Biochemist: The target is a DUF3037 domain-containing protein from Campylobacter.

Target sequence: MELAKYKVIHWYMDKLSLEFLNIGVVAFSDTAFKFELIGDDLIKKMSSASFINKKILTYTVNYINSLLSRVSSEKELEQALSKEYFDNFRFGQTQLFRAFDGLDTELNELFYRYVYYKFGAKRDKPQSVNKEHIKEAVRELADRDFRNSIKVKKRDGFDFSLIIKDKEYPSILGSIENKEDISRAFSRQLEIPNFSGIYGITTPELRITNKTAMFKDALLKVGYDPIQFANENQIYDSLEKLLGVA

Starting minibinder: DYTAEEAFKIFLKAFEKDDDVEVDAEILDDGRYEFRFKLKNGRITELTFSSFEQLKEFMEPNHDEFLDWYFEEN

Structure prediction before any mutation:
Amino acid sequence: MELAKYKVIHWYMDKLSLEFLNIGVVAFSDTAFKFELIGDDLIKKMSSASFINKKILTYTVNYINSLLSRVSSEKELEQALSKEYFDNFRFGQTQLFRAFDGLDTELNELFYRYVYYKFGAKRDKPQSVNKEHIKEAVRELADRDFRNSIKVKKRDGFDFSLIIKDKEYPSILGSIENKEDISRAFSRQLEIPNFSGIYGITTPELRITNKTAMFKDALLKVGYDPIQFANENQIYDSLEKLLGVA
Amino acid sequence: DYTAEEAFKIFLKAFEKDDDVEVDAEILDDGRYEFRFKLKNGRITELTFSSFEQLKEFMEPNHDEFLDWYFEEN
Repeated sequence: MELAKYKVIHWYMDKLSLEFLNIGVVAFSDTAFKFELIGDDLIKKMSSASFINKKILTYTVNYINSLLSRVSSEKELEQALSKEYFDNFRFGQTQLFRAFDGLDTELNELFYRYVYYKFGAKRDKPQSVNKEHIKEAVRELADRDFRNSIKVKKRDGFDFSLIIKDKEYPSILGSIENKEDISRAFSRQLEIPNFSGIYGITTPELRITNKTAMFKDALLKVGYDPIQFANENQIYDSLEKLLGVA
Repeated sequence: DYTAEEAFKIFLKAFEKDDDVEVDAEILDDGRYEFRFKLKNGRITELTFSSFEQLKEFMEPNHDEFLDWYFEEN
């Protein structure tokens, strides 16, 4: 595991509207600097889907590629960005992450999550939410990275329970935007006095809206801790925080 | 290799052959270069460069596309 950072690259269609598209990702650590930008296939899809001239987007991507190809570290990136200010695109906030499978593998995952997935490339029927994948990731992380501190066990009516410092946290996985998931969580906790449990948010990107804020507040009031469980990095961060609190 | 006026003209000409877009451009009072692209569906997209140097740096990685209609001897 290597500690790393990433930035998402935003292209702004209108500099005043704050409307943007994700066109690439930069990932870097003390030892490596990597980036990935949209290629010809995605440029065509984004241009069609977002009513952007293909040539404009191509020129922008080529420019960013040239810029990033001359950068090999976080320091050089910051220097390049301080010299060049463009209203048309910006690098997002630096995010910390753990490169569990190496920087190249994690960059590909970040690119899929922020860029490829968000543009909804044509695909077959949507697959159901993969709770079993998330459950397995939680189990693997608990066994591998939190050995003897966090245990996962089965709990009827819940997706699992986390055992942290001998305290049990019944846990449900669900979307923060799906009423059925929220309703299920409420029905389960009603049968447990002084309930204290976990709502693992499986929504890939957390957006704060009035609706999602209301759902999170409601979950908190009934004893759930609503925490992010949509990918391996979020699960790790959440387990680490839970261990520090418990 | 380009003067400011040449770069501005070359950038504009790159879109004259593009039937899908109309380009309207100006140099603003503060020296910025603003290009507005009107697409066939009526949508307008803007590119703004803060200086001639920024415009040149944007154009350089796309050099081959700009050269096919800008050709001169020195």

All structures and binding outcomes here are computed, and none has been measured.

The first candidate gives the binder isoleucine in place of Thr45, valine in place of Glu46 and alanine in place of Pro61. What happens?

Structural biologist: It is predicted to bind much more tightly and becomes the best design so far. On the binder's third strand, Thr45 meets only target Trp11, while isoleucine also reaches Met13, Ile52 and Ile56. Valine removes a negative charge near target Asp14, and its backbone hydrogen-bonds with Met13's. Ala61 keeps only target Tyr63. Better hydrophobic burial and less repulsion probably help, though no mutation is isolated.

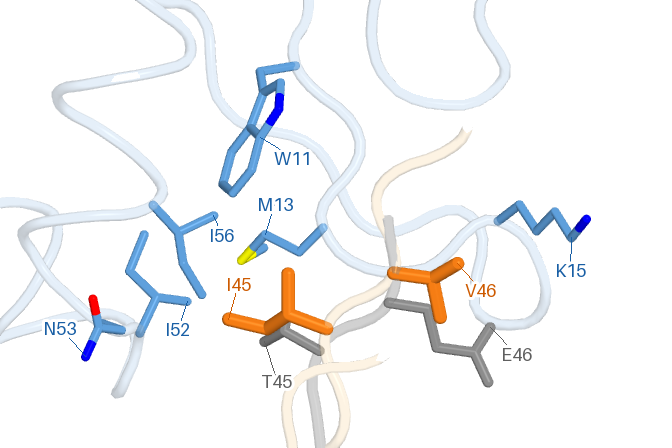
Isoleucine 45 and valine 46 near target Trp11, Met13, Ile52 and Ile56, with old side chains gray, new ones orange and the target blue. Here and below, any dashes link polar atoms that lie close in one sampled model; the text counts only contacts that most of the models share.

Biochemist: What about methionine in place of Asp18 and lysine in place of Arg43?

Structural biologist: That scores below the best design so far. Methionine, in a loop, gains nonpolar contacts but loses aspartate's salt bridge to target Lys55 and hydrogen bond to Asn53. Lysine pairs with target Asp14, giving up arginine's links to Glu19 and the Ser50 backbone.

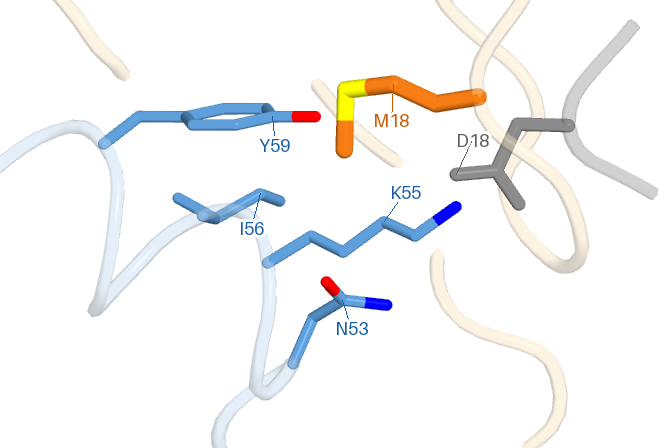
Methionine 18 near target Asn53, Lys55, Ile56 and Tyr59, with the old binder overlaid on the new pose.

Biochemist: And leucine in place of Glu57, tyrosine in place of Phe58 and threonine in place of Asn62?

Structural biologist: Predicted binding is far weaker. The original residues, on the second helix, engage target Arg70, Tyr59, Thr60, Tyr63 and Asn62. The candidate cannot be placed reliably, so its contacts offer no explanation.

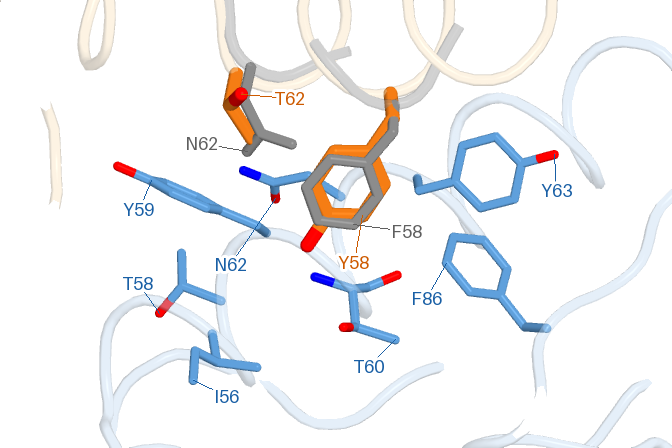
Tyrosine 58 and threonine 62 with target Tyr59, Thr60, Asn62 and Tyr63.

Biochemist: How about tyrosine in place of Phe15, glutamine in place of Ser50 and arginine in place of Glu57?

Structural biologist: This one is predicted to bind more weakly. Phe15, on the first helix, touches target Lys55, Ile56 and Tyr59, whereas tyrosine retains only Tyr59. Arginine gains a salt bridge to target Glu84 but faces Arg70's like charge. Glutamine keeps serine's contact with target Tyr85.

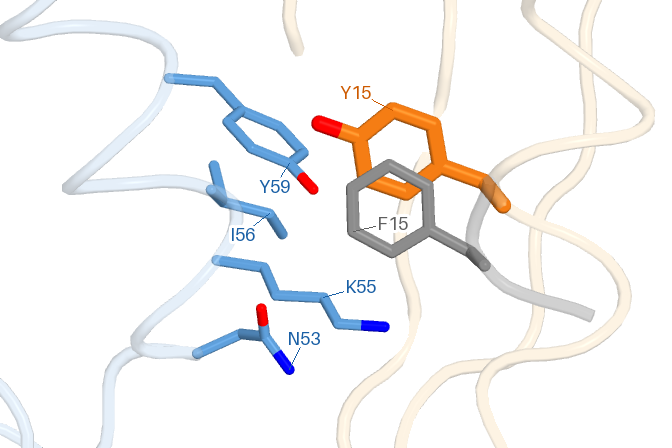
Tyrosine 15 near target Lys55, Ile56 and Tyr59.

Biochemist: Histidine in place of Ala14, with tyrosine in place of Phe58?

Structural biologist: The pair scores above the best design so far and replaces it. Alanine only grazes target Lys55, while histidine rests against Tyr59 and hydrogen-bonds to it. Tyr58 keeps the old ring's contacts, adds target Phe86 and hydrogen-bonds to Thr60. Either could account for the gain.

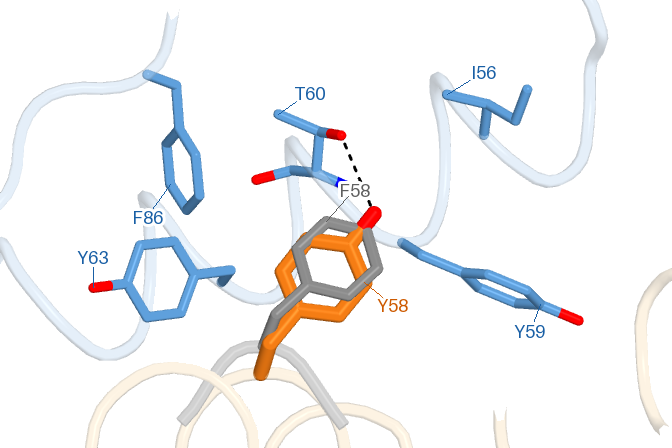
Tyrosine 58 among target Tyr59, Thr60, Tyr63 and Phe86.

Biochemist: What do aspartate in place of Thr48 and valine in place of Ala61 do?

Structural biologist: Predicted binding is about the same, so neither is kept. Aspartate forms a salt bridge with target Lys15, and valine trades target Tyr63 for Asn62 and Ser66, without net benefit.

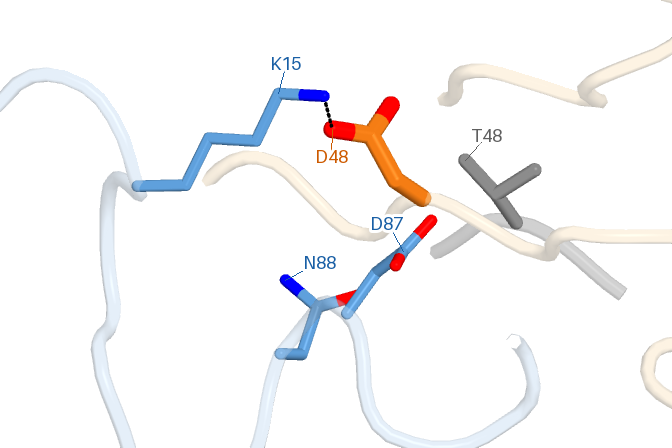
Aspartate 48 beside target Lys15, Asp87 and Asn88.

Biochemist: Asparagine in place of Asp18 and serine in place of Asn62?

Structural biologist: They score far below the best design so far. Neutral asparagine loses the salt bridge to target Lys55. Serine still bonds to target Asn62 but no longer to Tyr59's backbone, and binder Phe15 and Phe66 lose Tyr59 too, suggesting a wider loosening.

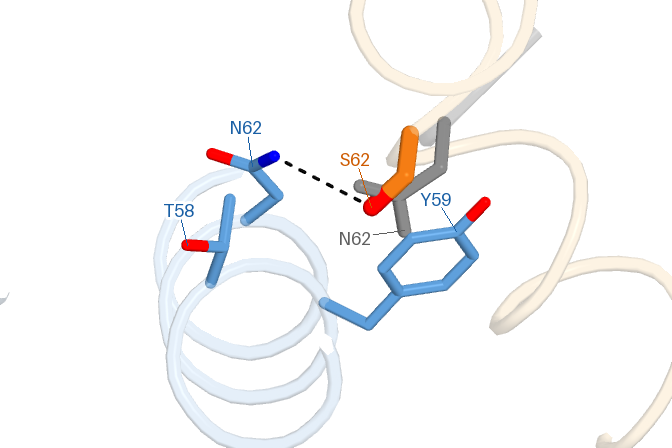
Serine 62 near target Thr58, Tyr59 and Asn62.

Biochemist: Suppose we take leucine in place of Val21, glutamate in place of Ala61 and leucine in place of Glu65?

Structural biologist: The candidate is predicted to bind more weakly. The leucines preserve contacts with target Asn53 and Tyr59, and glutamate adds a hydrogen bond to Ser66, so the contacts don't explain the drop.

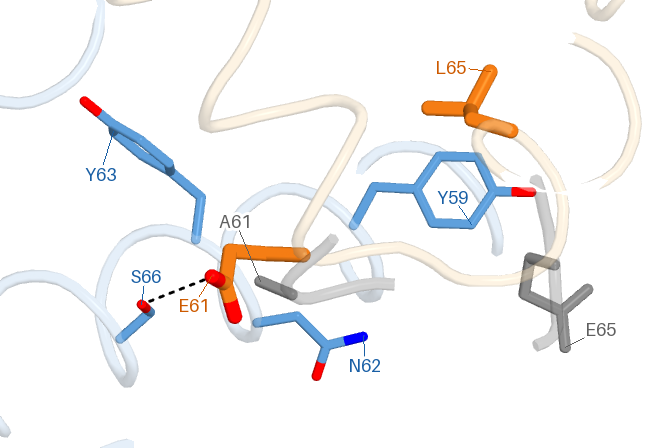
Glutamate 61 and leucine 65 near target Tyr59, Tyr63 and Ser66.

Biochemist: And threonine in place of Gln54, with glutamate in place of Trp69?

Structural biologist: Predicted binding tightens, and both are carried forward. Threonine, on the second helix, keeps target Phe86 and exchanges Glu84 for Tyr85. Binder Thr48 gains contact with target Lys15 and a backbone bond with Asp87, so the shorter side chain may let the neighboring strand settle closer. Position 69 has no lasting target contact either way, though it could act indirectly.

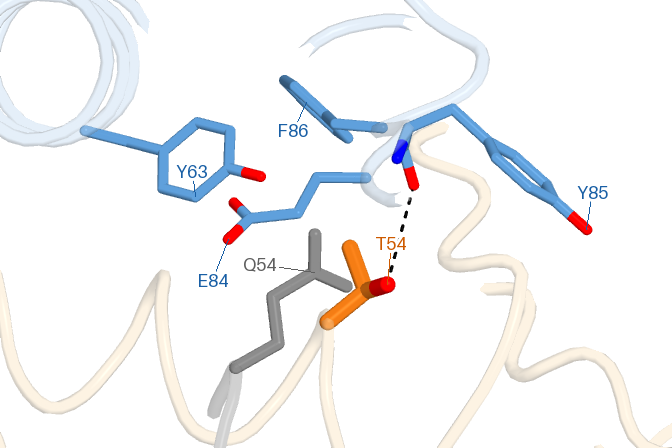
Threonine 54 near target Glu84, Tyr85 and Phe86.

Biochemist: Tryptophan in place of Phe37 and tyrosine in place of Glu57?

Structural biologist: That scores far below the best design so far. The larger rings reach the same target residues as before, Ile56 and Tyr63, while binder Ile45 loses Met13 and binder Leu47 loses Phe86. The extra bulk may disturb the fit.

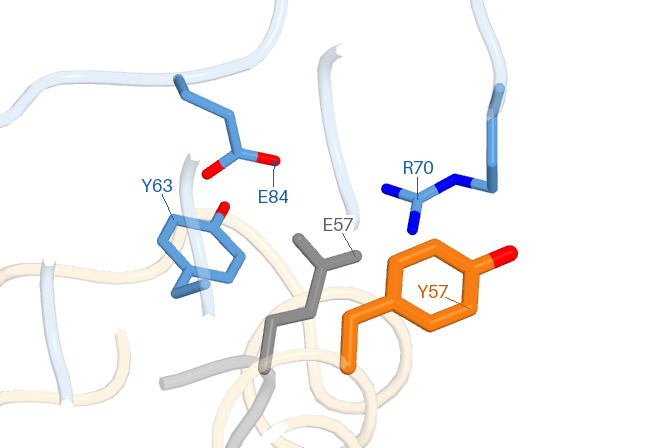
Tyrosine 57 near target Tyr63, Arg70 and Glu84.

Biochemist: What comes of leucine in place of Ser50 and histidine in place of Phe66?

Structural biologist: It is predicted to bind much more weakly. Position 50, in a loop, only skims the target with either residue. Histidine loses phenylalanine's contact with target Tyr59, as does neighboring Glu65, which suggests a hydrophobic ring suits position 66.

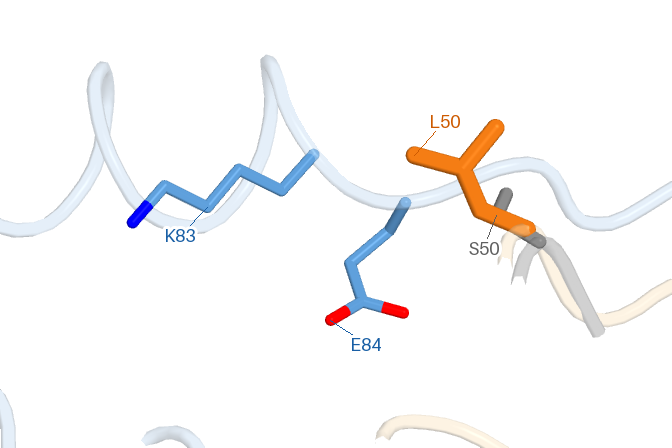
Leucine 50 near target Lys83 and Glu84, with the old binder overlaid on the new pose.

Biochemist: Arginine in place of Val46, serine in place of Leu47 and tryptophan in place of Thr48?

Structural biologist: The score falls far below the best design so far. Backbone bonds to target Met13 and Asn88 disappear, and serine abandons leucine's hydrophobic contacts with Ile56 and Phe86. New hydrogen bonds to target Phe86 and Asp87 apparently cannot compensate.

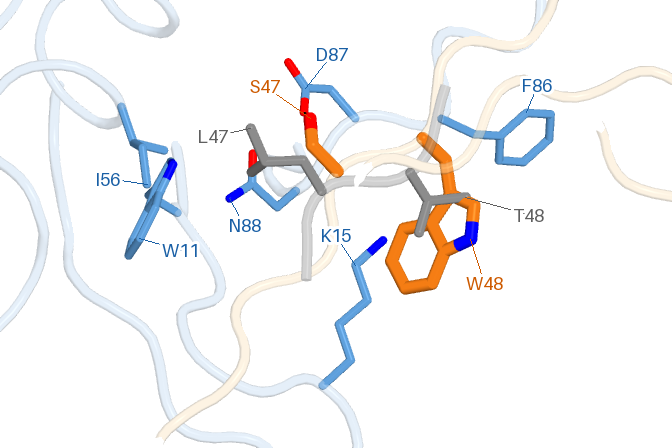
Serine 47 and tryptophan 48 near target Lys15, Ile56, Phe86, Asp87 and Asn88.

Biochemist: How do leucine in place of Val21, serine in place of Asn41 and phenylalanine in place of Tyr58 fare?

Structural biologist: They score about level and are not kept. Leucine and serine retain target Asn53 and Phe51, respectively. Phenylalanine preserves the ring contacts without bonding to target Thr60, so the hydroxyl seems dispensable in this combination.

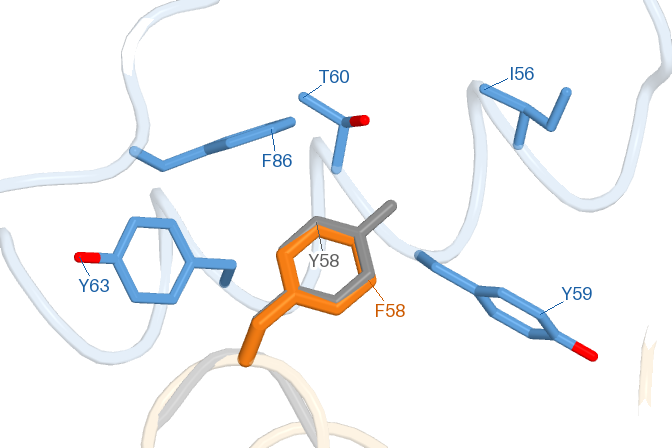
Phenylalanine 58 among target Tyr59, Thr60, Tyr63 and Phe86.

Biochemist: Tyrosine in place of Phe15, histidine in place of Asp18 and tyrosine in place of Phe49?

Structural biologist: Far weaker binding is predicted, and the binder shifts. Position 15 loses target Ile56 and Tyr59, and position 18 loses its salt bridge to Lys55, plausibly releasing that side of the interface. Tyr49 still meets target Phe86.

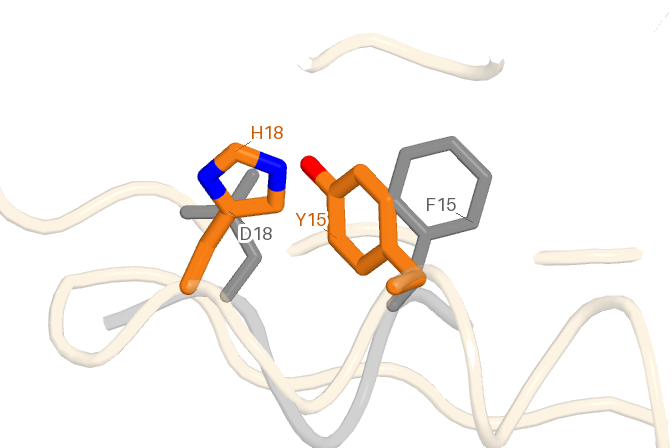
Tyrosine 15 and histidine 18, with the old binder overlaid on the new pose and no target residue close enough to draw.

Biochemist: And asparagine in place of Lys40, serine in place of Asn41 and leucine in place of Glu73?

Structural biologist: This scores above the best design so far and takes over. The contacts don't show why: serine touches target Phe51 as asparagine does, and positions 40 and 73 have no persistent partner. Target Lys55 gains binder Phe15 while easing away from Asp18.

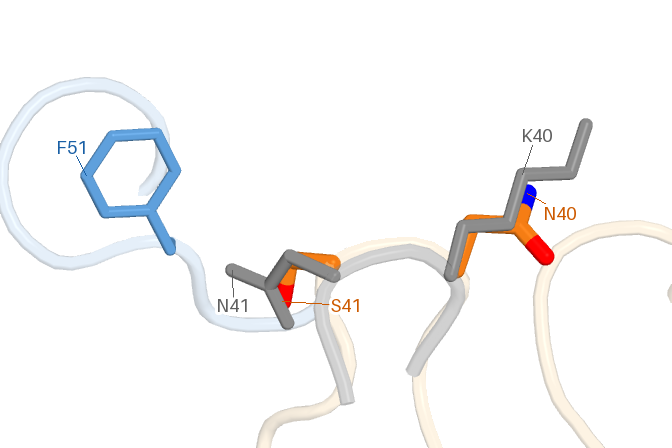
Asparagine 40 and serine 41 near target Phe51.

Biochemist: What about tyrosine in place of Phe15 with alanine in place of Leu39?

Structural biologist: The pair is predicted to bind more weakly. Tyrosine keeps phenylalanine's contacts here, but alanine, on the second strand, loses target Ile52 and Asn53 and only brushes Phe51. That lost packing may be the cost.

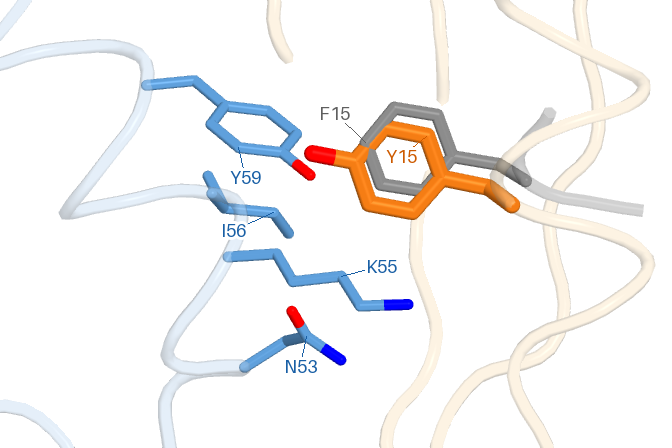
Tyrosine 15 beside target Lys55, Ile56 and Tyr59.

Biochemist: Glutamate in place of Arg43, phenylalanine in place of Tyr58 and isoleucine in place of Glu65?

Structural biologist: It scores below the best design so far. Reversing the charge at 43 removes the salt bridge to target Glu19 and the bond to Ser50's backbone. Phenylalanine again forgoes the target Thr60 bonds, and isoleucine keeps Tyr59. Since Phe58 is tolerated in an earlier candidate, losing arginine is the likelier cause.

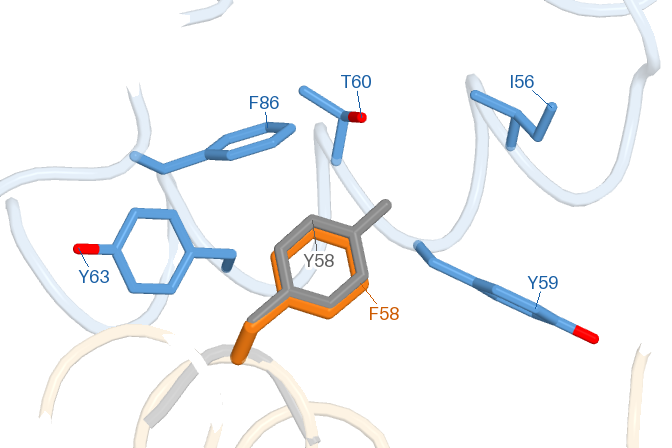
Phenylalanine 58 beside target Tyr59, Thr60, Tyr63 and Phe86.

Biochemist: Which design is best overall?

Structural biologist: The one carrying His14, Asn40, Ser41, Ile45, Val46, Thr54, Tyr58, Ala61, Glu69 and Leu73. It has a confidently modelled interface and is predicted to bind much more tightly than the start.

Final sequence: DYTAEEAFKIFLKHFEKDDDVEVDAEILDDGRYEFRFKLNSGRIIVLTFSSFETLKEYMEANHDEFLDEYFELN

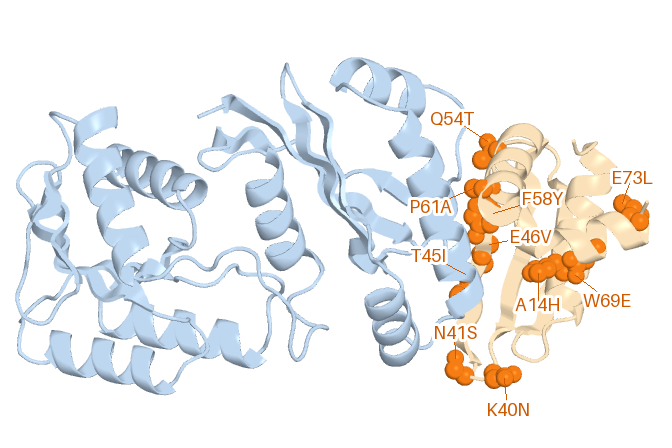
The final complex, target pale blue and binder pale orange, with side chains that differ from the start as orange spheres.

Biochemist: What does this target want from a binder?

Structural biologist: The predictions favor a strand with hydrophobic Ile45, Val46 and Leu47, covering target Trp11, Met13, Ile56 and Phe86, with backbone bonds from positions 46 and 48 to target Met13, Asp87 and Asn88. Binder Leu39 adds packing alongside. Around target Tyr59, they favor His14, Phe15, Phe66, an aromatic ring at 58 and hydrogen-bonding Asn62. At the edges, binder Asp18 complements target Lys55, and binder Arg43 complements Glu19.

They disfavor losing those charges, shrinking positions 39, 47 or 62, replacing Phe15 or Phe66 with more polar rings, and adding bulk at 37 and 57. Because the mutations come in groups, each single preference remains an inference.